User: The target is a Bet v I/Major latex protein domain-containing protein from Proteaceae.

Target sequence: MLFTLTPGKGTVALEVSYHFLALAKHGVTSISNELSCPIPPARIFKAAVLDAHNLLPKILPDKIKSIEVQGSGGAGSIKQINLAEDGPFAFIKHRIEELDEANFTVKFSLIEGAVIGEKIEKVVNIVQFVASADGGSIIKVTSEFYTMGEDELQMGKEMATGTFKMVEGYLLENPTAYA

Starting minibinder: SLSPKEVEEIIRYHAFLQEQFGAPDLMDELEDFLEELMEIREEEGMSDEEFAEFAFESFQEFLEEYQASQQQ

Computed backbone of the complex, before any changes:
């Protein structure tokens, strides 16, 4: 459910919607889709993720003016995508949260631009390229939209929980780290 | 609840990601879809909450139809 109204106590719709947002993770709006591509995962991951900042402005000049990278391009890097003037957004700023080349997966957050504003603080995106039976790829795209709660403490708890789960994932995949 | 403008921006952002990762011309096809959504909202007199639910459900169907059309 992209964003869900779940009745808590049978209150009026507005009050129920307000409590739902304050309860947080159950109401996080999520959009997912899968695309098919005839290009193998390693090739499309290199082009569309690793070299995106050079390639995308060249092949999509009517939509992407430039991509500026701060950092190595790996986890922690900031990518600013400057869009064409007639597009829906002036720019998009992403932070790379995780770059898993072995599994052709990238996790990145929208931190500024586009939908970021008064109600939506953060969007977390996960894109994975999976080999398909016909030799190409299935591209799995998931976006989770995090709304501003009126309960800042609850939102802080959700961010902390997400951080601990990412740390847990890293340590599980890197059993010798910090041993 | 999300306003109709915020719903539209969420849809546009997700469609942009899809296009960036290999969905050709998805944003161009999206324009007619969004226009139809807004027309239905006005005609049916939907509340913001009703519209958001309808729009995201419709967008998922739109993406499924788009993907099916790419597999001719």
């Amino acid at each position: 459910m992209l964003f869900t109204l779940t009745p808590g106590k049978g209150t009026v719709a507005l009050e129920v919607s307000y409590h739902f947002l304050a309860l947080a993770k159950h109401g996080v709006t999520s959009i997912s889709n899968e695309l098919s591509c005839p290009i193998p995962p390693a090739r499309i991951f290199k082009a569309a993720v690793l070299d995106a900042h050079n390639l995308l402005p060249k092949i999509l000049p009517d939509k992407i003016k430039s991509i500026e990278v701060q950092g190595s391009g790996g986890a922690g890097s900031i990518k600013q995508i400057n869009l064409a003037e007639d597009g829906p957004f002036a720019f998009i700023k992403h932070r790379i949260e995780e770059l898993d080349e072995a599994n052709f997966t990238v996790k990145f957050s929208l931190i500024e631009g586009a939908v970021i504003g008064e109600k939506i603080e953060k969007v977390v995106n996960i894109v994975q390229f999976v080999a398909s039976a016909d030799g190409g790829s299935i591209i799995k795209v998931t976006s989770e939209f995090y709304t501003m709660g009126e309960d800042e403490l609850q939102m802080g708890k959700e961010m902390a929980t997400g951080t601990f789960k990412m740390v847990e994932g890293y340590l599980l995949e890197n059993p010798t780290a910090y041993a | 609840s999300l306003s109709p403008k915020e719903v539209e921006e969420i849809i546009r952002y997700h469609a942009f990601l899809q296009e960036q990762f290999g969905a050709p011309d998805l944003m161009d096809e999206l324009e007619d879809f969004l226009e139809e959504l807004m027309e239905i909202r006005e005609e049916e007199g939907m509340s913001d909450e009703e519209f958001a639910e309808f729009a995201f459900e419709s967008f998922q169907e739109f993406l499924e139809e788009y993907q099916a059309s790419q597999q001719q």

Each verdict on binding is a prediction drawn from a modeled interface, so structures and outcomes alike are computed rather than measured.

What do p.Glu19Tyr and p.Glu49Tyr do to the binder?

Reply: The pair is predicted to be neutral. In the binder's first helix, Glu19 forms a salt bridge with target Lys63. Tyr19 gives up that charge pairing but lies against target Leu60 and Lys63, which may compensate. Position 49, in the third helix, has no lasting target contact either way. The starting design remains the current lead.

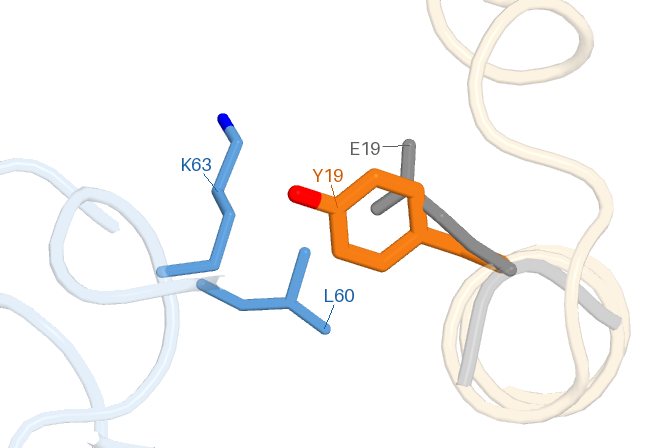
The p.Glu19Tyr site with target Leu60 and Lys63, showing the old side chain in gray, the new one in orange and target residues in blue. Throughout, dashed lines are the polar contacts of just the one model drawn; some don't hold up in repeat predictions, and the text doesn't count them.

User: What about p.Ile10Met with p.Ser47Thr?

Reply: Predicted affinity is much higher, and this becomes the current lead. In the first helix, Met10 keeps the isoleucine's contacts with target Ile120 and Phe145 and also reaches Thr29. Loop position 47 stays clear of the target. The longer, flexible methionine is the likelier cause, though the mutations come together.

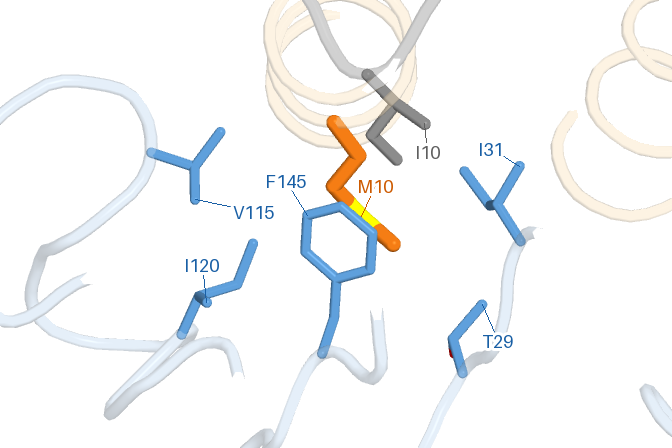
The p.Ile10Met site with target Thr29, Ile120 and Phe145.

User: And p.Pro4Ala with p.Glu9Asp?

Reply: Computed binding goes up, so both are carried forward. Both lie in the first helix, where position 4 makes no lasting target contact. Shortening Glu9 to aspartate trades target Val115 for Phe89. Elsewhere, binder Phe16 gains target Ile81, and binder Asp28 forms a salt bridge with target Lys63. Neither mutation can be credited alone.

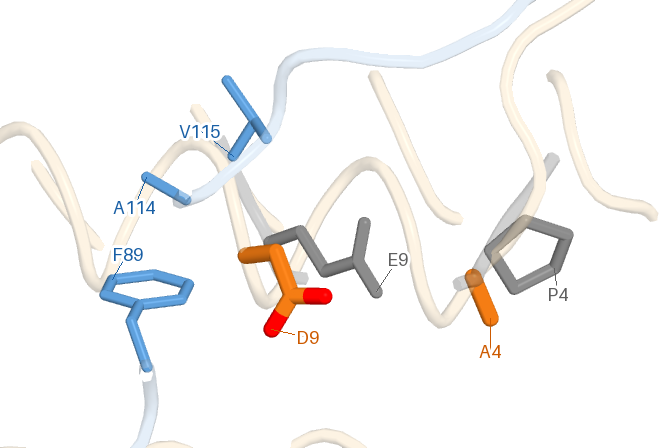
The p.Glu9Asp and p.Pro4Ala mutations with target Phe89, Ala114 and Val115.

User: How does a variant with p.Phe59Glu and p.Gln60Asn fare?

Reply: It is less likely to bind, by the model, and the current lead stands. Phe59, in the third helix, rests on target Ile31, which Glu59 only grazes. Asn60 loses the glutamine's faint contact with target Ser32 and Asn33. Replacing an aromatic ring with a charge beside a hydrophobic strand residue is a plausible cost.

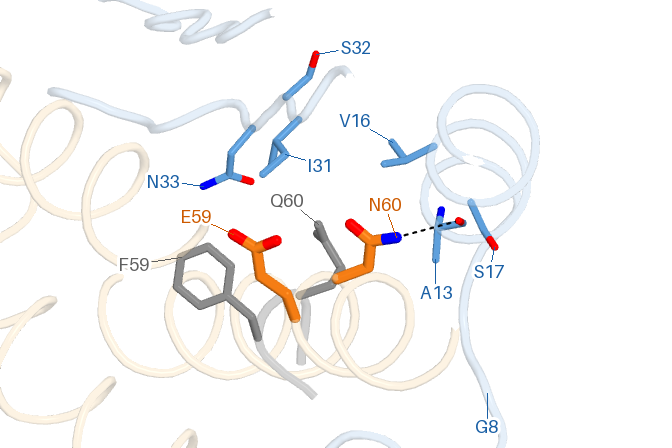
The p.Gln60Asn and p.Phe59Glu sites with target Ile31, Ser32 and Asn33.

User: What happens with p.Tyr13Val and p.Phe21Lys?

Reply: They are predicted to be strongly deleterious and are dropped. The model cannot place this variant reliably, so only the old contacts offer clues. Binder Tyr13 sits among target Phe89, Ile92, Leu110, Val123 and Phe145, with hydrogen bonds to His94 and Asn125. Further along the first helix, Phe21 meets target Ala48, Val49, Phe108, Val127 and Phe129. Valine would probably underfill the first pocket, and lysine would bring a charge into the second.

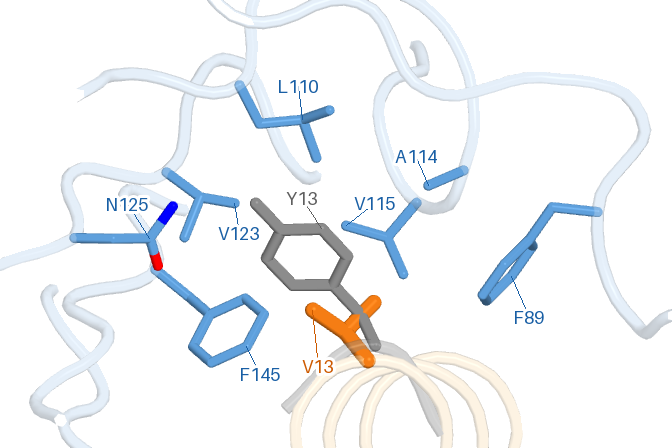
The p.Tyr13Val site, with the variant laid onto the earlier design's pose, near target Phe89, Leu110 and Asn125.

User: What do p.Met10Ile and p.Gln60Glu do?

Reply: Computed binding drops sharply, so Met10 and Gln60 stay. Ile10 still touches target Ile120 and Phe145 but no longer Thr29. Glu60 moves from the edge of target Ser32 and Asn33 to target Tyr18, while binder Phe59 loses target Ile31. This supports the value of methionine's reach, although the new charge could also contribute.

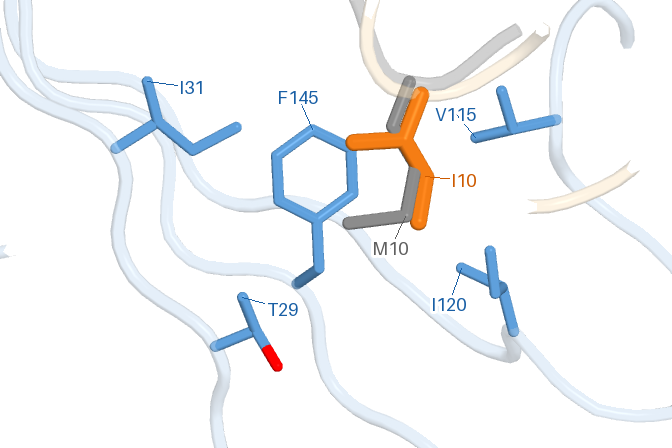
The p.Met10Ile site with target Thr29, Ile120 and Phe145.

User: How about p.Tyr13Ala, p.Glu57Tyr and p.Leu63Ile together?

Reply: This variant is far less likely to bind, by the model, and is set aside. Ala13 retains only target Phe89 from the tyrosine's pocket, and the binder shifts position. In the third helix, Tyr57 loses the glutamate's contact with target Gly10, while Ile63 keeps target Asn33 and adds Leu35. The emptied pocket is the most plausible culprit.

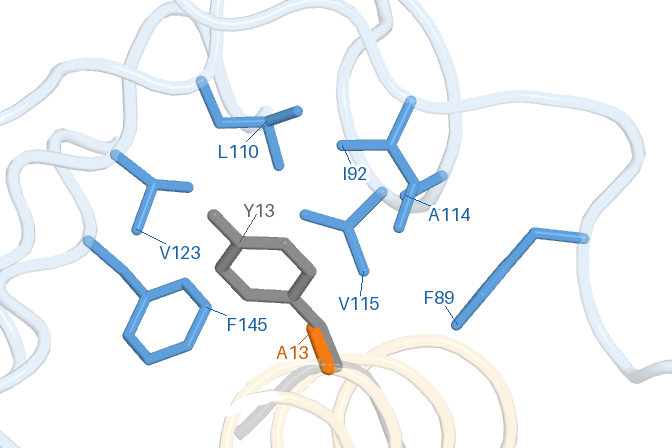
The p.Tyr13Ala site with target Phe89, Ile92, Leu110 and Phe145.

User: And p.Leu63Lys alone?

Reply: It is predicted to weaken binding greatly, so the current lead keeps Leu63. Like leucine, the lysine touches target Asn33, and it adds a hydrogen bond to the backbone of target Ser32. However, the binder shifts: its Phe16 loses target Ile81, and its Phe21 loses target Val49 and Phe108. The new polar contact seems to come at the expense of hydrophobic packing elsewhere.

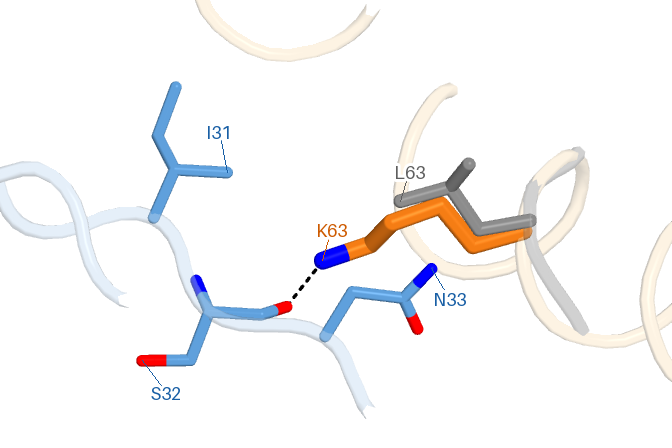
The p.Leu63Lys site, with the old binder laid onto the new pose, beside target Ile31, Ser32 and Asn33.

User: What comes of p.Tyr13His, p.Gln20Ile and p.Glu53Arg?

Reply: Predicted affinity is far lower, and none is kept. His13 retains target Leu110, Phe145 and the hydrogen bond to Asn125, but loses Phe89, Ile92, Val123 and the bond to His94. Position 20, in the first helix, touches target Leu56 either way, and position 53, in the third, stays off the target. That suggests the smaller, more polar ring fills the pocket poorly.

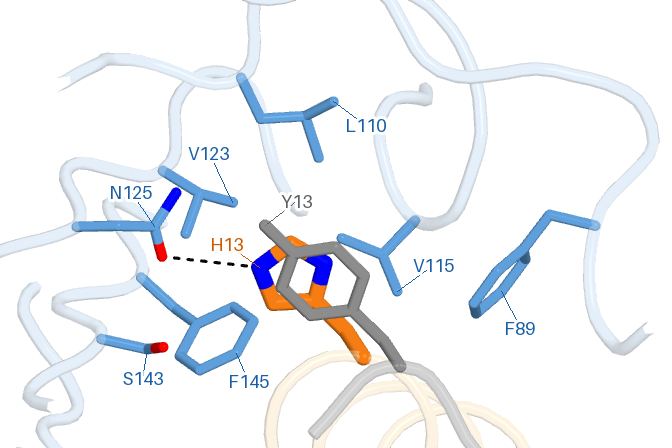
The p.Tyr13His site with target Phe89, Leu110, Asn125 and Phe145.

User: What does p.Phe21Met do?

Reply: It is predicted to be beneficial and joins the current lead. Met21 keeps target Val49, Phe108, Val127 and Phe129 while losing Ala48, and binder Leu63 gains target Leu35. A flexible hydrophobic chain may settle into this pocket more easily than a rigid ring, but the contacts alone do not explain the gain.

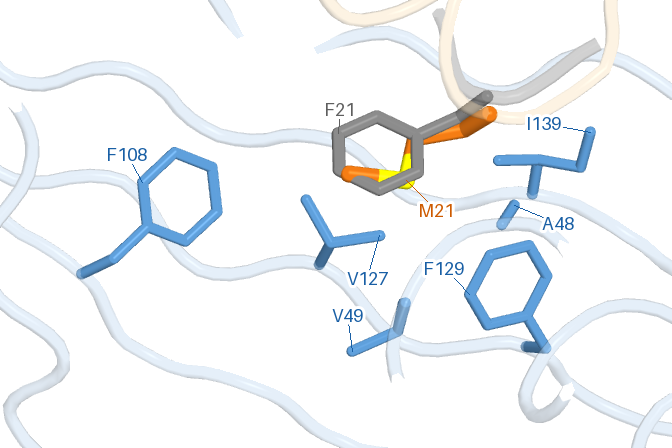
The p.Phe21Met site with target Ala48, Val49, Phe108, Val127 and Phe129.

User: And p.His14Lys?

Reply: Computed binding falls steeply, so His14 stays. This first-helix histidine lies against target Ile31 and Val141 and hydrogen-bonds to Asn33 and Ser143. Lysine keeps the Ile31 contact and Asn33 bond and finds the backbones of Ile31 and Val141, but loses Ser143 and the packing against Val141. Binder Tyr13, Leu17 and Met21 also shed contacts. A compact ring probably suits this strand surface better than a long, charged chain.

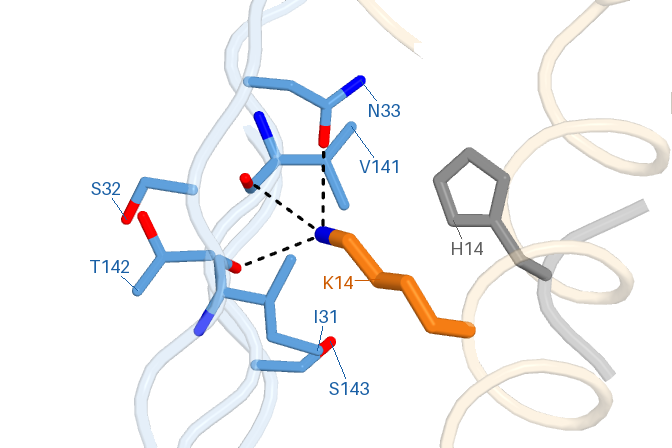
The p.His14Lys site with target Ile31, Asn33, Val141 and Ser143.

User: What about p.Met10Glu with p.Tyr13Leu?

Reply: The pair is predicted to be highly deleterious and is discarded. No reliable binding arrangement emerges, so the new contacts are unknown. Glutamate would put a charge where Met10 meets target Ile120 and Phe145, and leucine cannot make Tyr13's side-chain hydrogen bonds. Either could contribute.

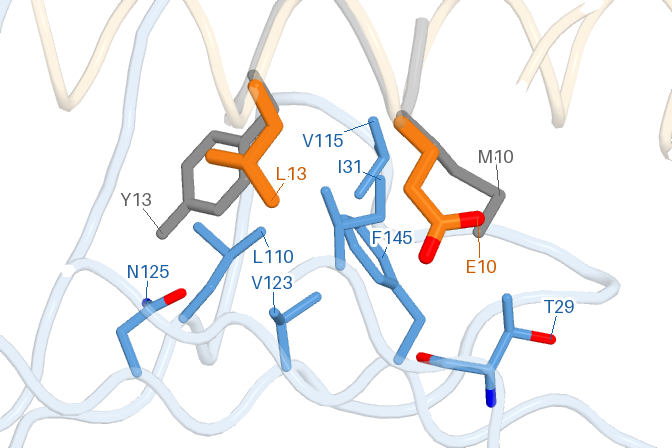
The p.Tyr13Leu and p.Met10Glu sites, with the variant laid onto the earlier design's pose, near target Thr29, Asn125 and Phe145.

User: How do p.Gln18Leu, p.Gln20Thr and p.Leu63Met fare?

Reply: They are predicted to strengthen binding, making this variant the current lead. In the first helix, Leu18 gives up the glutamine's hydrogen bond to the backbone of target Asn33 and nestles against Asn33, Leu35 and Val141. Thr20 keeps target Leu56, while Met63 only brushes target Asn33 and Leu35, which the leucine contacted more firmly. A better hydrophobic match at position 18 is a reasonable explanation, though it is not isolated.

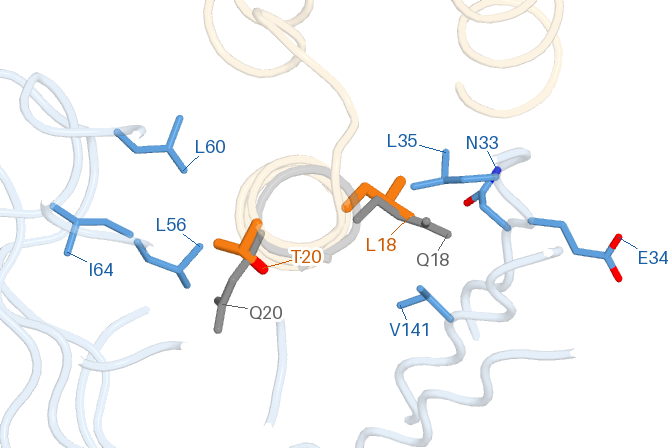
The p.Gln18Leu and p.Gln20Thr sites with target Asn33, Leu35, Leu56 and Val141.

User: What follows from p.Thr20Arg and p.Ala23Gln?

Reply: Predicted affinity is lower, and the current lead is unchanged. Position 20 still touches target Leu56, and loop position 23 still touches target Leu35, though binder Met27 loses target Lys63. Larger polar side chains may sit poorly beside these leucines, but the contacts give no clear explanation.

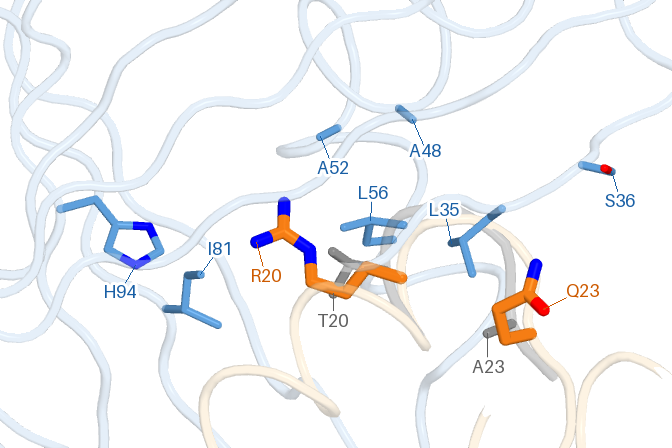
The p.Thr20Arg and p.Ala23Gln sites with target Leu35 and Leu56.

User: What does p.Tyr13Leu do by itself?

Reply: The variant is less likely to bind, by the model, so Tyr13 stays. Leucine keeps target Phe89, Ile92, Val123 and Phe145 and adds Val115, but loses Leu110 and the hydrogen bonds to His94 and Asn125. Hydrophobic bulk apparently does only part of tyrosine's job. The loss is milder than with p.Met10Glu alongside, hinting that the charge there added harm, although the leads differ.

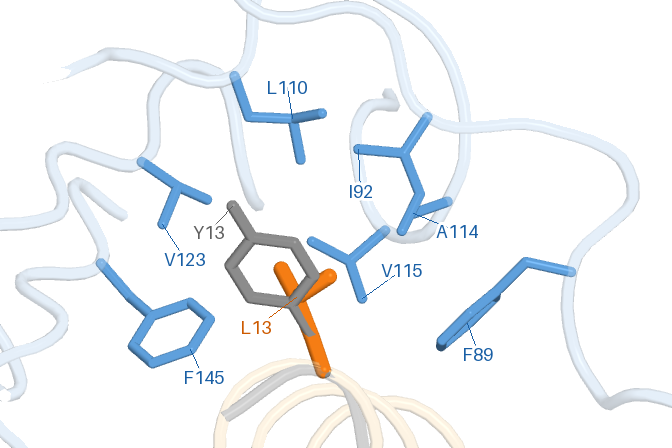
The p.Tyr13Leu site with target Phe89, Ile92, Leu110, Val123 and Phe145.

User: And p.Ala23Tyr, p.Asp28Thr and p.Phe59Trp?

Reply: Computed binding goes down, and they are not adopted. Tyr23 keeps target Leu35 and adds a hydrogen bond to the backbone of Ser36. Trp59 keeps target Ile31 and adds a hydrogen bond to Asn33. In the second helix, however, Thr28 loses the aspartate's salt bridge with target Lys63. That loss, or the added bulk, may outweigh the new bonds.

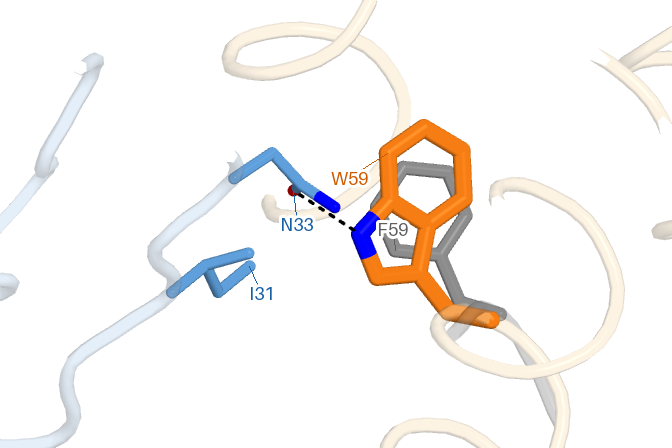
The p.Phe59Trp site with target Ile31 and Asn33.

User: What about p.Glu6Asp with p.Leu17Pro?

Reply: They are predicted to weaken binding, so the current lead holds. Asp6 preserves the salt bridge with target Lys119 but loses the glutamate's packing against it. Leu17 touches target Phe108 and Asn125, whereas Pro17 has no lasting target contact. Proline also lacks the backbone hydrogen a helix relies on, so it may distort the first helix, where both mutations sit.

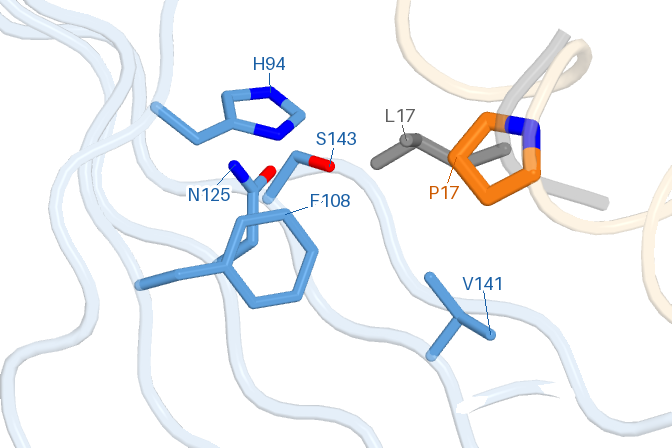
The p.Leu17Pro site with target Phe108 and Asn125.

User: Which design is best overall?

Reply: It is the one carrying p.Pro4Ala, p.Glu9Asp, p.Ile10Met, p.Gln18Leu, p.Gln20Thr, p.Phe21Met, p.Ser47Thr and p.Leu63Met. Its predicted affinity is far higher than the starting design's, and its interface is modeled with confidence.

Final sequence: SLSAKEVEDMIRYHAFLLETMGAPDLMDELEDFLEELMEIREEEGMTDEEFAEFAFESFQEFMEEYQASQQQ

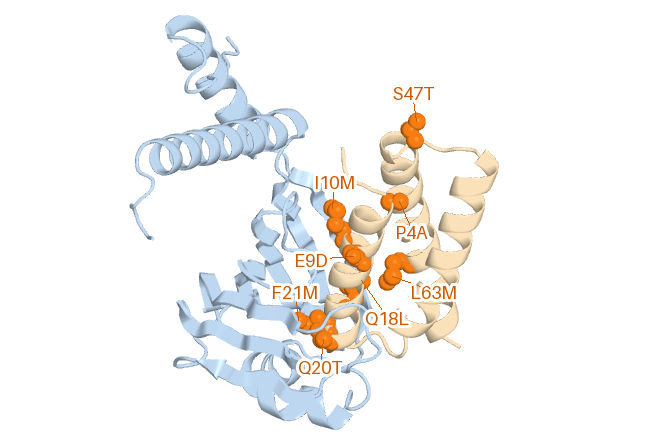
The whole final complex, with the target in pale blue, the binder in pale orange and side chains that differ from the start as orange spheres.

User: What does this target want from a binder?

Reply: The predictions favor a first helix that carries most of the interface. Binder Tyr13 combines an aromatic ring for a hydrophobic pocket with hydrogen bonds to target His94 and Asn125, and every variant replacing it fares worse. Beside it, His14 supplies a compact polar ring for target Asn33 and Ser143.

Around these, the model prefers hydrophobic side chains: flexible methionines at binder positions 10 and 21, leucines at 17 and 18, and Phe59 against target Ile31. Binder Phe16 also contributes hydrophobic contacts, though no variant tests it. At the edges, acidic binder residues 6, 19 and 28 pair with target Lys119 and Lys63, although the bridge from 19 appears replaceable.

The predictions argue against a smaller side chain at binder position 13 and against lysine at 14 or 63. Less directly, since those mutations come in combinations, they disfavor charges at 10, 20, 21 and 59 and proline at 17. Extra hydrogen bonds are not expected to help when they cost hydrophobic packing elsewhere.